# Substitutions in a nanobody against a beta-ketoacyl synthase N-terminal domain-containing protein

The target was a beta-ketoacyl synthase N-terminal domain-containing protein from Pseudomonadota.

Target sequence: MAGNLAATLASLPLKPGYYVATDTACSAASHATTVLLRREGIGGARDYCHFERIEQTGPQSYRVTQSCAELQGGLPAQTSVVTWTIPGATRFQTRSADGWEHRARHCEQSQMPADWQANDIGDVTG

Starting nanobody, numbered sequentially along the chain: EVQLQASGGGFVQPGGSLRLSCAASGSTSSIYAVGWFRQAPGKEREFVSAISLFLPDYSYYADSVKGRFTISRDNSKNTVYLQMNSLRAEDTATYYCAPRVYSSSGGEYKYWGQGTQVTVSS

Predicted structure:
Amino acid sequence: MAGNLAATLASLPLKPGYYVATDTACSAASHATTVLLRREGIGGARDYCHFERIEQTGPQSYRVTQSCAELQGGLPAQTSVVTWTIPGATRFQTRSADGWEHRARHCEQSQMPADWQANDIGDVTG
Amino acid sequence: EVQLQASGGGFVQPGGSLRLSCAASGSTSSIYAVGWFRQAPGKEREFVSAISLFLPDYSYYADSVKGRFTISRDNSKNTVYLQMNSLRAEDTATYYCAPRVYSSSGGEYKYWGQGTQVTVSS
Repeated sequence: MAGNLAATLASLPLKPGYYVATDTACSAASHATTVLLRREGIGGARDYCHFERIEQTGPQSYRVTQSCAELQGGLPAQTSVVTWTIPGATRFQTRSADGWEHRARHCEQSQMPADWQANDIGDVTG
Repeated sequence: EVQLQASGGGFVQPGGSLRLSCAASGSTSSIYAVGWFRQAPGKEREFVSAISLFLPDYSYYADSVKGRFTISRDNSKNTVYLQMNSLRAEDTATYYCAPRVYSSSGGEYKYWGQGTQVTVSS
């Protein structure tokens, strides 16, 4: 099998945990502004996306093949290619195939609103 | 493997209430949501409600149960609850809970256990 033209990675170079939209304070996080990043994927309010393939395409750029399924279930997973820009271990920008952009940065759980601090995410951050 | 067991079903009159429980045993580290489904005889299994294990206080409901059913969880007990109020005859079904597990296919509800019967009749 021929190799990829870009380097293939096991995981993105990001600290796992809560990521909040950059225009929102950690203490003002909501379901609409927050995702939980783990090594194998990224999950938000409506869906979870598994990272099927991670290809580094530049010093801070990655092409990620993601399979996403909504929380409700019953629909097949949908696969898409998302462009990630990762300038450091705690910040990212994504551009989806349809051109929508999302920018987020890591928030320590202790910086989140109180009910978010109580949520057990030790299996992600551990 | 994670195992989920539904309980708490029974007979109730229209307008009544029941609280179902979904108890987890085994490791929960591979799941990110728990869902409730129901199936009446001769019908397909249909989605009722789900609760996120990743985000606090995030849940989803089928339109037919919104405002009447409430899903919740208690991490210290490894239990998810479905509070069913204002029950109607069409809510009669076997109710199942299932974990939504992390997988390369994007996560599916799997490991269907035995259900618990809910019967709403006068």

All structures and binding changes described here were predicted by computation, not observed experimentally.

## Tyrosine in place of Ser104

Tyrosine in place of Ser104, in the nanobody's CDR3, was predicted to destabilize the complex. The serine had only grazed target His50, Glu52 and Ser67. A ring may have been hard to accommodate, but the mutant could not be modelled reliably.

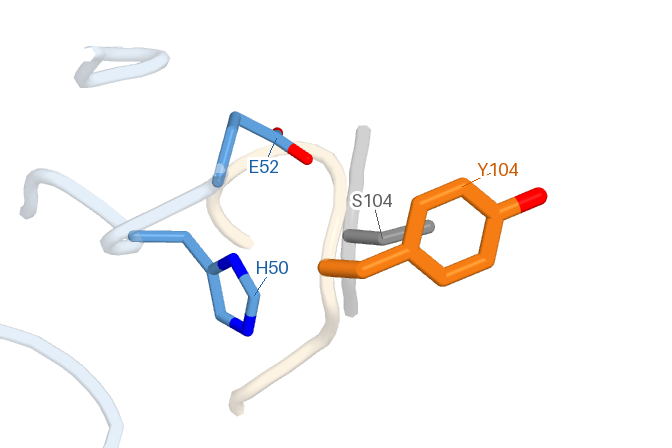
Tyrosine (orange) in place of Ser104 (gray), with target His50 and Glu52 (blue). Here and below, any dashes link polar atoms that lie close in one sampled model; the text counts only contacts that most of the models share.

## Tryptophan in place of Tyr102

Tryptophan in place of CDR3 Tyr102 was predicted to be neutral, so the starting design remained the current lead. Tyrosine had lain against target Glu40, Tyr48 and His50, hydrogen-bonding to His50 and the Glu40 backbone. Tryptophan kept only the packing against Tyr48 and His50, suggesting that an aromatic face mattered more than those bonds.

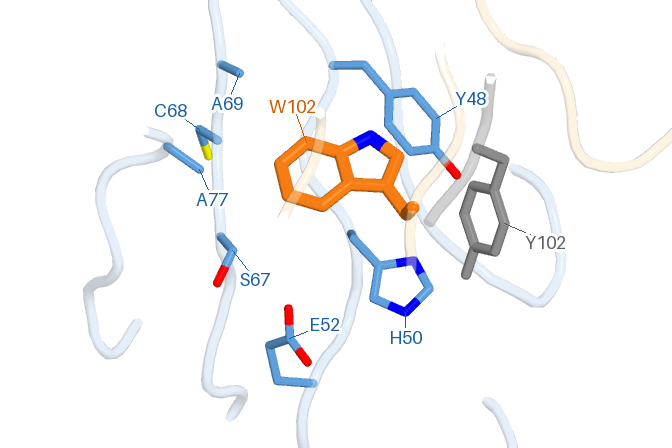
Tryptophan in place of Tyr102, with target Tyr48 and His50.

## Tyrosines at 56 and 100, phenylalanine at 106

Tyrosines in place of Pro56 (CDR2) and Arg100 (CDR3), with phenylalanine in place of Gly106 (CDR3), were predicted to impair binding. Pro56 had rested against target Asp115 and Trp116, its backbone hydrogen-bonded to His31. Arg100 had bonded to the target backbone at Glu70 and Leu71, while Gly106 made only glancing contact. With the mutant's placement uncertain, no single ring could be blamed.

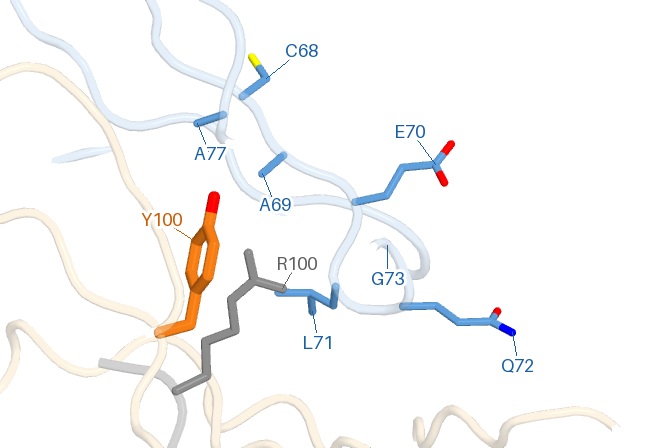
Tyrosine in place of Arg100, with target Glu70 and Leu71.

## Glutamate at 29, lysine at 100, arginine at 102

A mutant with glutamate in place of Ser29 (CDR1), lysine in place of Arg100 and arginine in place of Tyr102 was inferior by the score. Ser29 had scarcely reached target Arg38 and Asp123. The new contacts were unresolved, but lysine offers fewer hydrogen-bond donors than arginine, and position 102 had lost its ring.

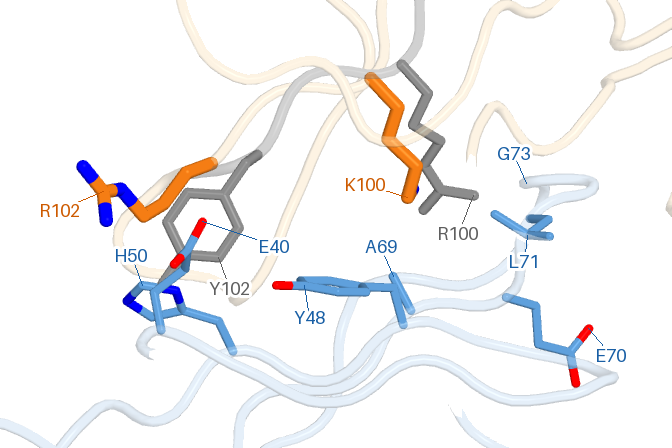
Lysine in place of Arg100 and arginine in place of Tyr102, with target Tyr48, His50 and Glu70.

## Arginine at 102, glycine at 105, glutamine at 106

Within CDR3, arginine in place of Tyr102, glycine in place of Ser105 and glutamine in place of Gly106 were together predicted to be deleterious. Ser105 and Gly106 had merely brushed the target around Ala77. Lost aromatic packing at 102 was therefore a plausible cause, though no dependable structure supported it.

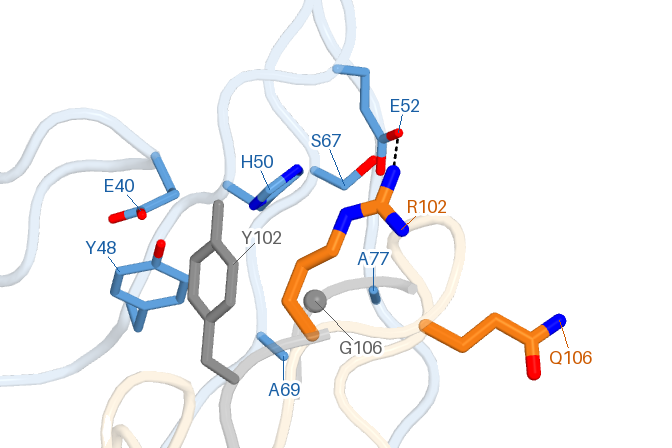
Arginine in place of Tyr102 and glutamine in place of Gly106, with target Tyr48, His50 and Ala77.

## Tyrosine at 33, leucine at 102, isoleucine at 105

Impaired binding was predicted for tyrosine in place of Ala33 (CDR1), leucine in place of Tyr102 and isoleucine in place of Ser105. Ala33 had lightly touched target Leu71, and the mutant's geometry was uncertain. Leucine may have been a poor substitute for a flat ring, or the added bulk elsewhere may have interfered.

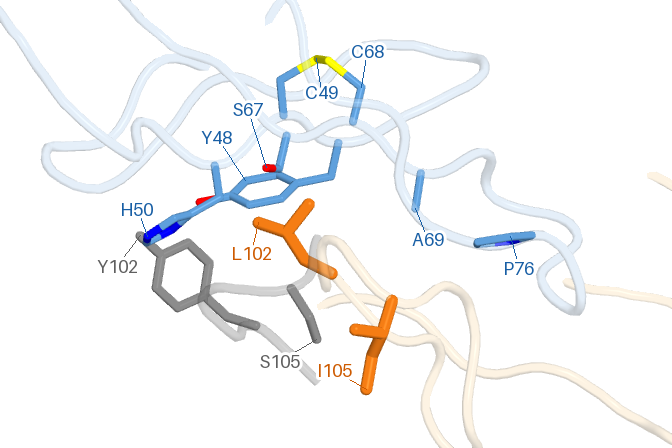
Leucine in place of Tyr102 and isoleucine in place of Ser105, overlaid on the current lead's pose, with target Tyr48, His50 and Pro76.

## Threonine in place of Pro56

On its own, threonine in place of Pro56 was predicted to destabilize the complex. Its contacts could not be assigned. Proline restricts the backbone and may have held CDR2 in shape against target His31 and Trp116.

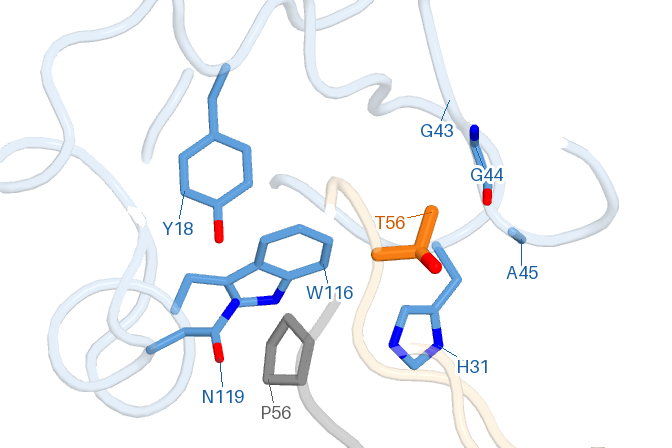
Threonine in place of Pro56, overlaid on the current lead's pose, with target His31 and Trp116.

## Glutamine in place of Pro56

Glutamine in place of Pro56 was predicted to be strongly deleterious. No trustworthy arrangement emerged, but a long, flexible polar chain may have imitated proline's compact ring against target Trp116 even less well than threonine.

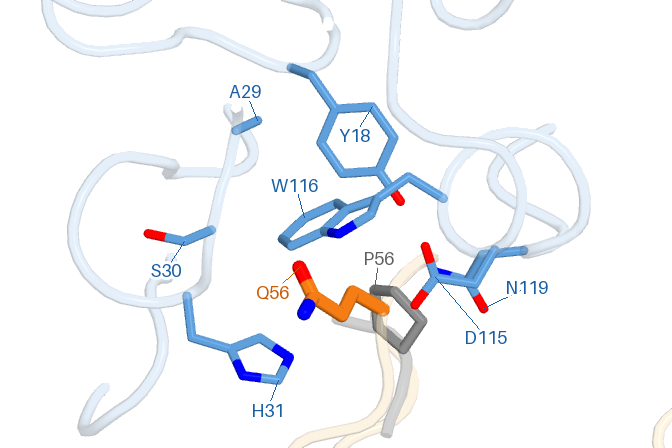
Glutamine in place of Pro56, overlaid on the current lead's pose, with target His31, Asp115 and Trp116.

## Tryptophan at 32, threonine at 57, leucine at 105

Combining tryptophan in place of Tyr32 (CDR1), threonine in place of Asp57 (CDR2) and leucine in place of Ser105 gave a mutant inferior by the score. Tyr32 had leaned on target Tyr48, and Asp57 had sat near the like-charged target Asp115. The new contacts were unclear; added bulk may have outweighed any relief of repulsion.

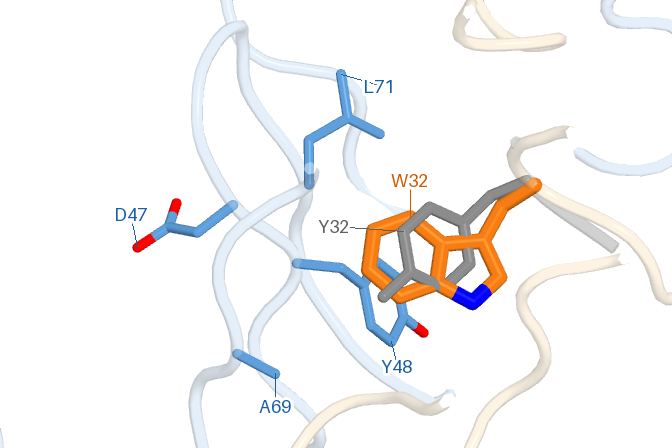
Tryptophan in place of Tyr32, overlaid on the current lead's pose, with target Tyr48 and Leu71.

## Asparagine in place of Ser104

Asparagine in place of Ser104 was predicted to impair binding. The mutant could not be positioned with confidence, and serine's marginal contacts did not explain the loss. Since tyrosine had also fared poorly, the loop may have needed a small residue here.

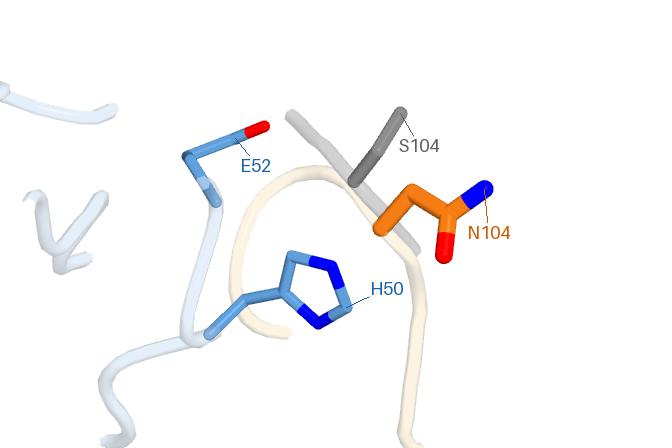
Asparagine in place of Ser104, with target His50 and Glu52.

## Alanine in place of Leu55

A less stable complex was predicted with alanine in place of Leu55, in CDR2. Leucine had nestled among target His31, Gly44, Ala45 and Trp116. A methyl group probably could not fill that space, although the mutant's structure remained uncertain.

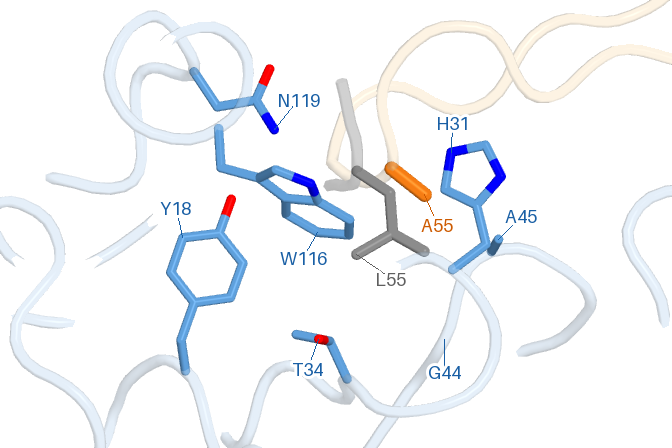
Alanine in place of Leu55, with target His31, Gly44, Ala45 and Trp116.

## Glycine at 50, glutamate at 100, threonine at 103

Glycine in place of Ala50 (CDR2), glutamate in place of Arg100 and threonine in place of Ser103 (CDR3) were jointly predicted to be deleterious. Ala50 and Ser103 had hardly touched the target. Glutamate cannot donate hydrogen bonds to backbone carbonyls as arginine does, a possible explanation in the absence of a reliable model.

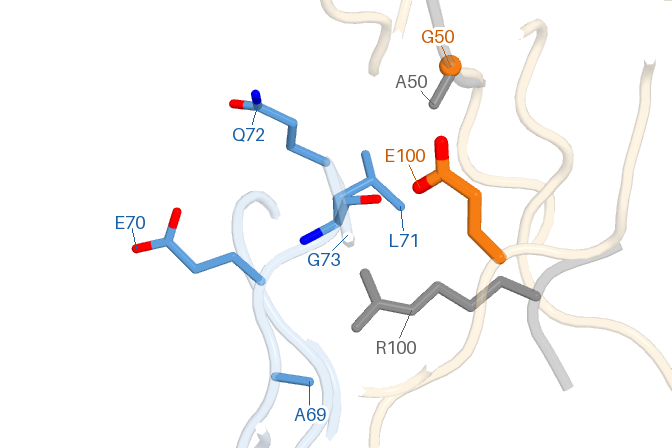
Glutamate in place of Arg100 and glycine in place of Ala50, overlaid on the current lead's pose, with target Glu70 and Leu71.

## Arginine in place of Leu53

Arginine in place of CDR2 Leu53 was predicted to stabilize the complex, and this mutant became the current lead. Leucine had only skimmed target Asn119. Arginine made a backbone hydrogen bond to it and a salt bridge with target Asp123, so charge pairing probably helped.

Elsewhere, nanobody Tyr60 took over Tyr58's hydrogen bond to the target's Ala45 backbone. Nanobody Tyr32 replaced Tyr58 against target Leu71, and Phe47 replaced Tyr109 against target Gly73.

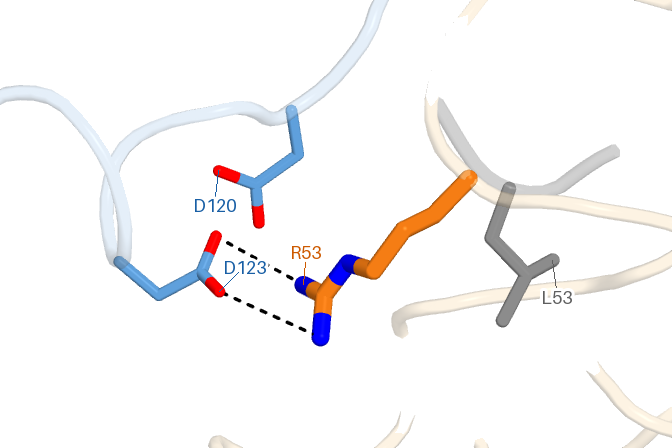
Arginine in place of Leu53, with target Asp120 and Asp123.

## Aspartate at 30, isoleucine at 54, threonine at 106

Aspartate in place of Ser30 (CDR1), isoleucine in place of Phe54 (CDR2) and threonine in place of Gly106 were predicted to improve binding greatly, and all joined Arg53 in the current lead.

Position 30 had no stable contact before or after. Ile54 retained phenylalanine's packing against target Leu36, Gly43, Tyr48 and Leu71 but lost the backbone hydrogen bond to Asn119. Thr106 formed a backbone-to-backbone hydrogen bond with target Ala77. Nanobody Leu55 gained packing against target Tyr18, Thr34 and Val35, while Arg53 lost its salt bridge and Pro56 its contact with target Asp115.

The smaller Ile54 may have let Leu55 settle deeper, and threonine may have steadied CDR3, but neither was tested alone.

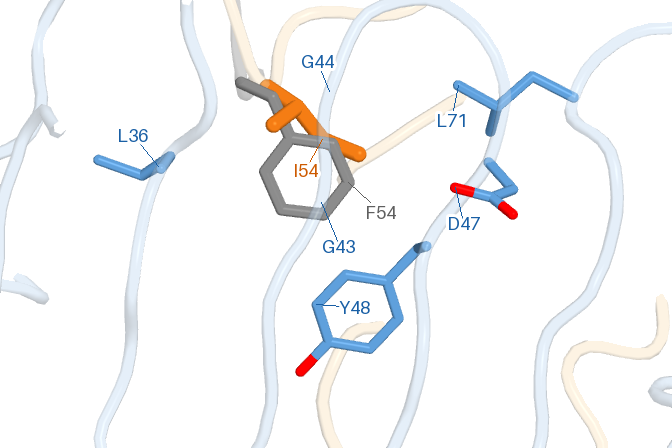
Isoleucine in place of Phe54, with target Leu36, Gly43, Tyr48 and Leu71.

## Glutamate in place of Tyr58

Glutamate in place of CDR2 Tyr58 was predicted to be beneficial and was retained. Tyrosine had lain against target His31 and Ala45; glutamate kept only His31. Nanobody Ser52 gained packing against target Leu71, while nanobody Asp30 came near the like-charged target Glu40. These mixed changes did not clearly explain the gain.

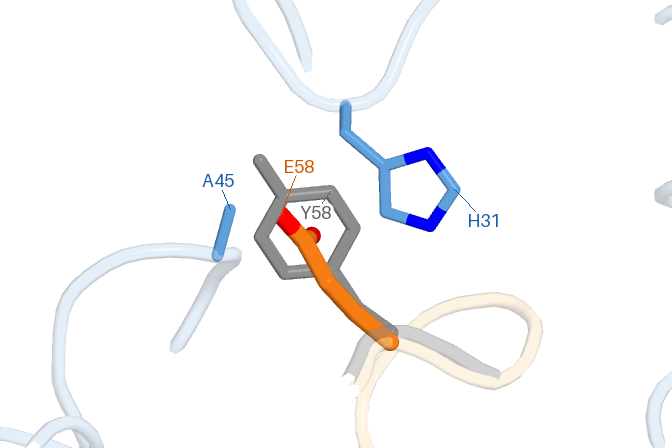
Glutamate in place of Tyr58, with target His31 and Ala45.

## What the target wanted from a binder

The best design carried Asp30, Arg53, Ile54, Glu58 and Thr106. It was far superior to the start by the score, and its interface was modelled with confidence.

Final sequence: EVQLQASGGGFVQPGGSLRLSCAASGSTSDIYAVGWFRQAPGKEREFVSAISRILPDESYYADSVKGRFTISRDNSKNTVYLQMNSLRAEDTATYYCAPRVYSSSTGEYKYWGQGTQVTVSS

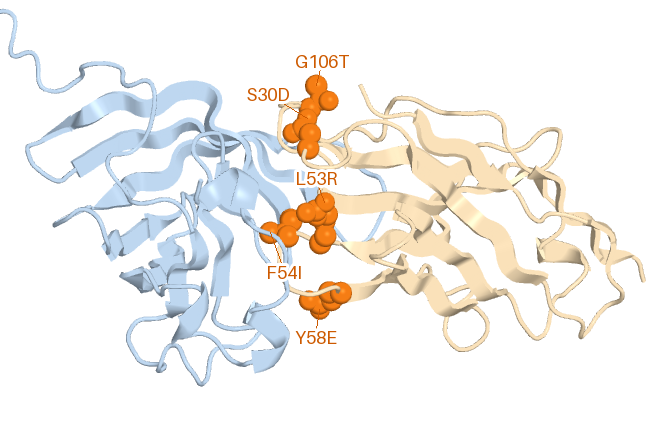
The final complex, with the target pale blue, the nanobody pale orange and the substituted side chains as orange spheres.

The predictions favored a hydrophobic CDR2 tip: isoleucine at 54 against target Leu36, Tyr48 and Leu71, leucine at 55 against Tyr18, His31 and Trp116, and proline at 56. They also favored an aromatic residue at 102 beside target Tyr48 and, on evidence from combined substitutions, tyrosine at 32 and arginine at 100, the latter bonding to the target backbone. Framework Phe37, Phe47, Tyr60 and Tyr61 held the target loop from Leu71 to Gly74.

Arginine at 53 and glutamate at 58 were each preferred, although the Arg53 salt bridge did not persist. Asp30, Ile54 and Thr106 were supported only as a set. The predictions argued against replacing Pro56, shortening Leu55 or enlarging Ser104, and against every tested combination that removed Arg100 or the aromatic ring at 102.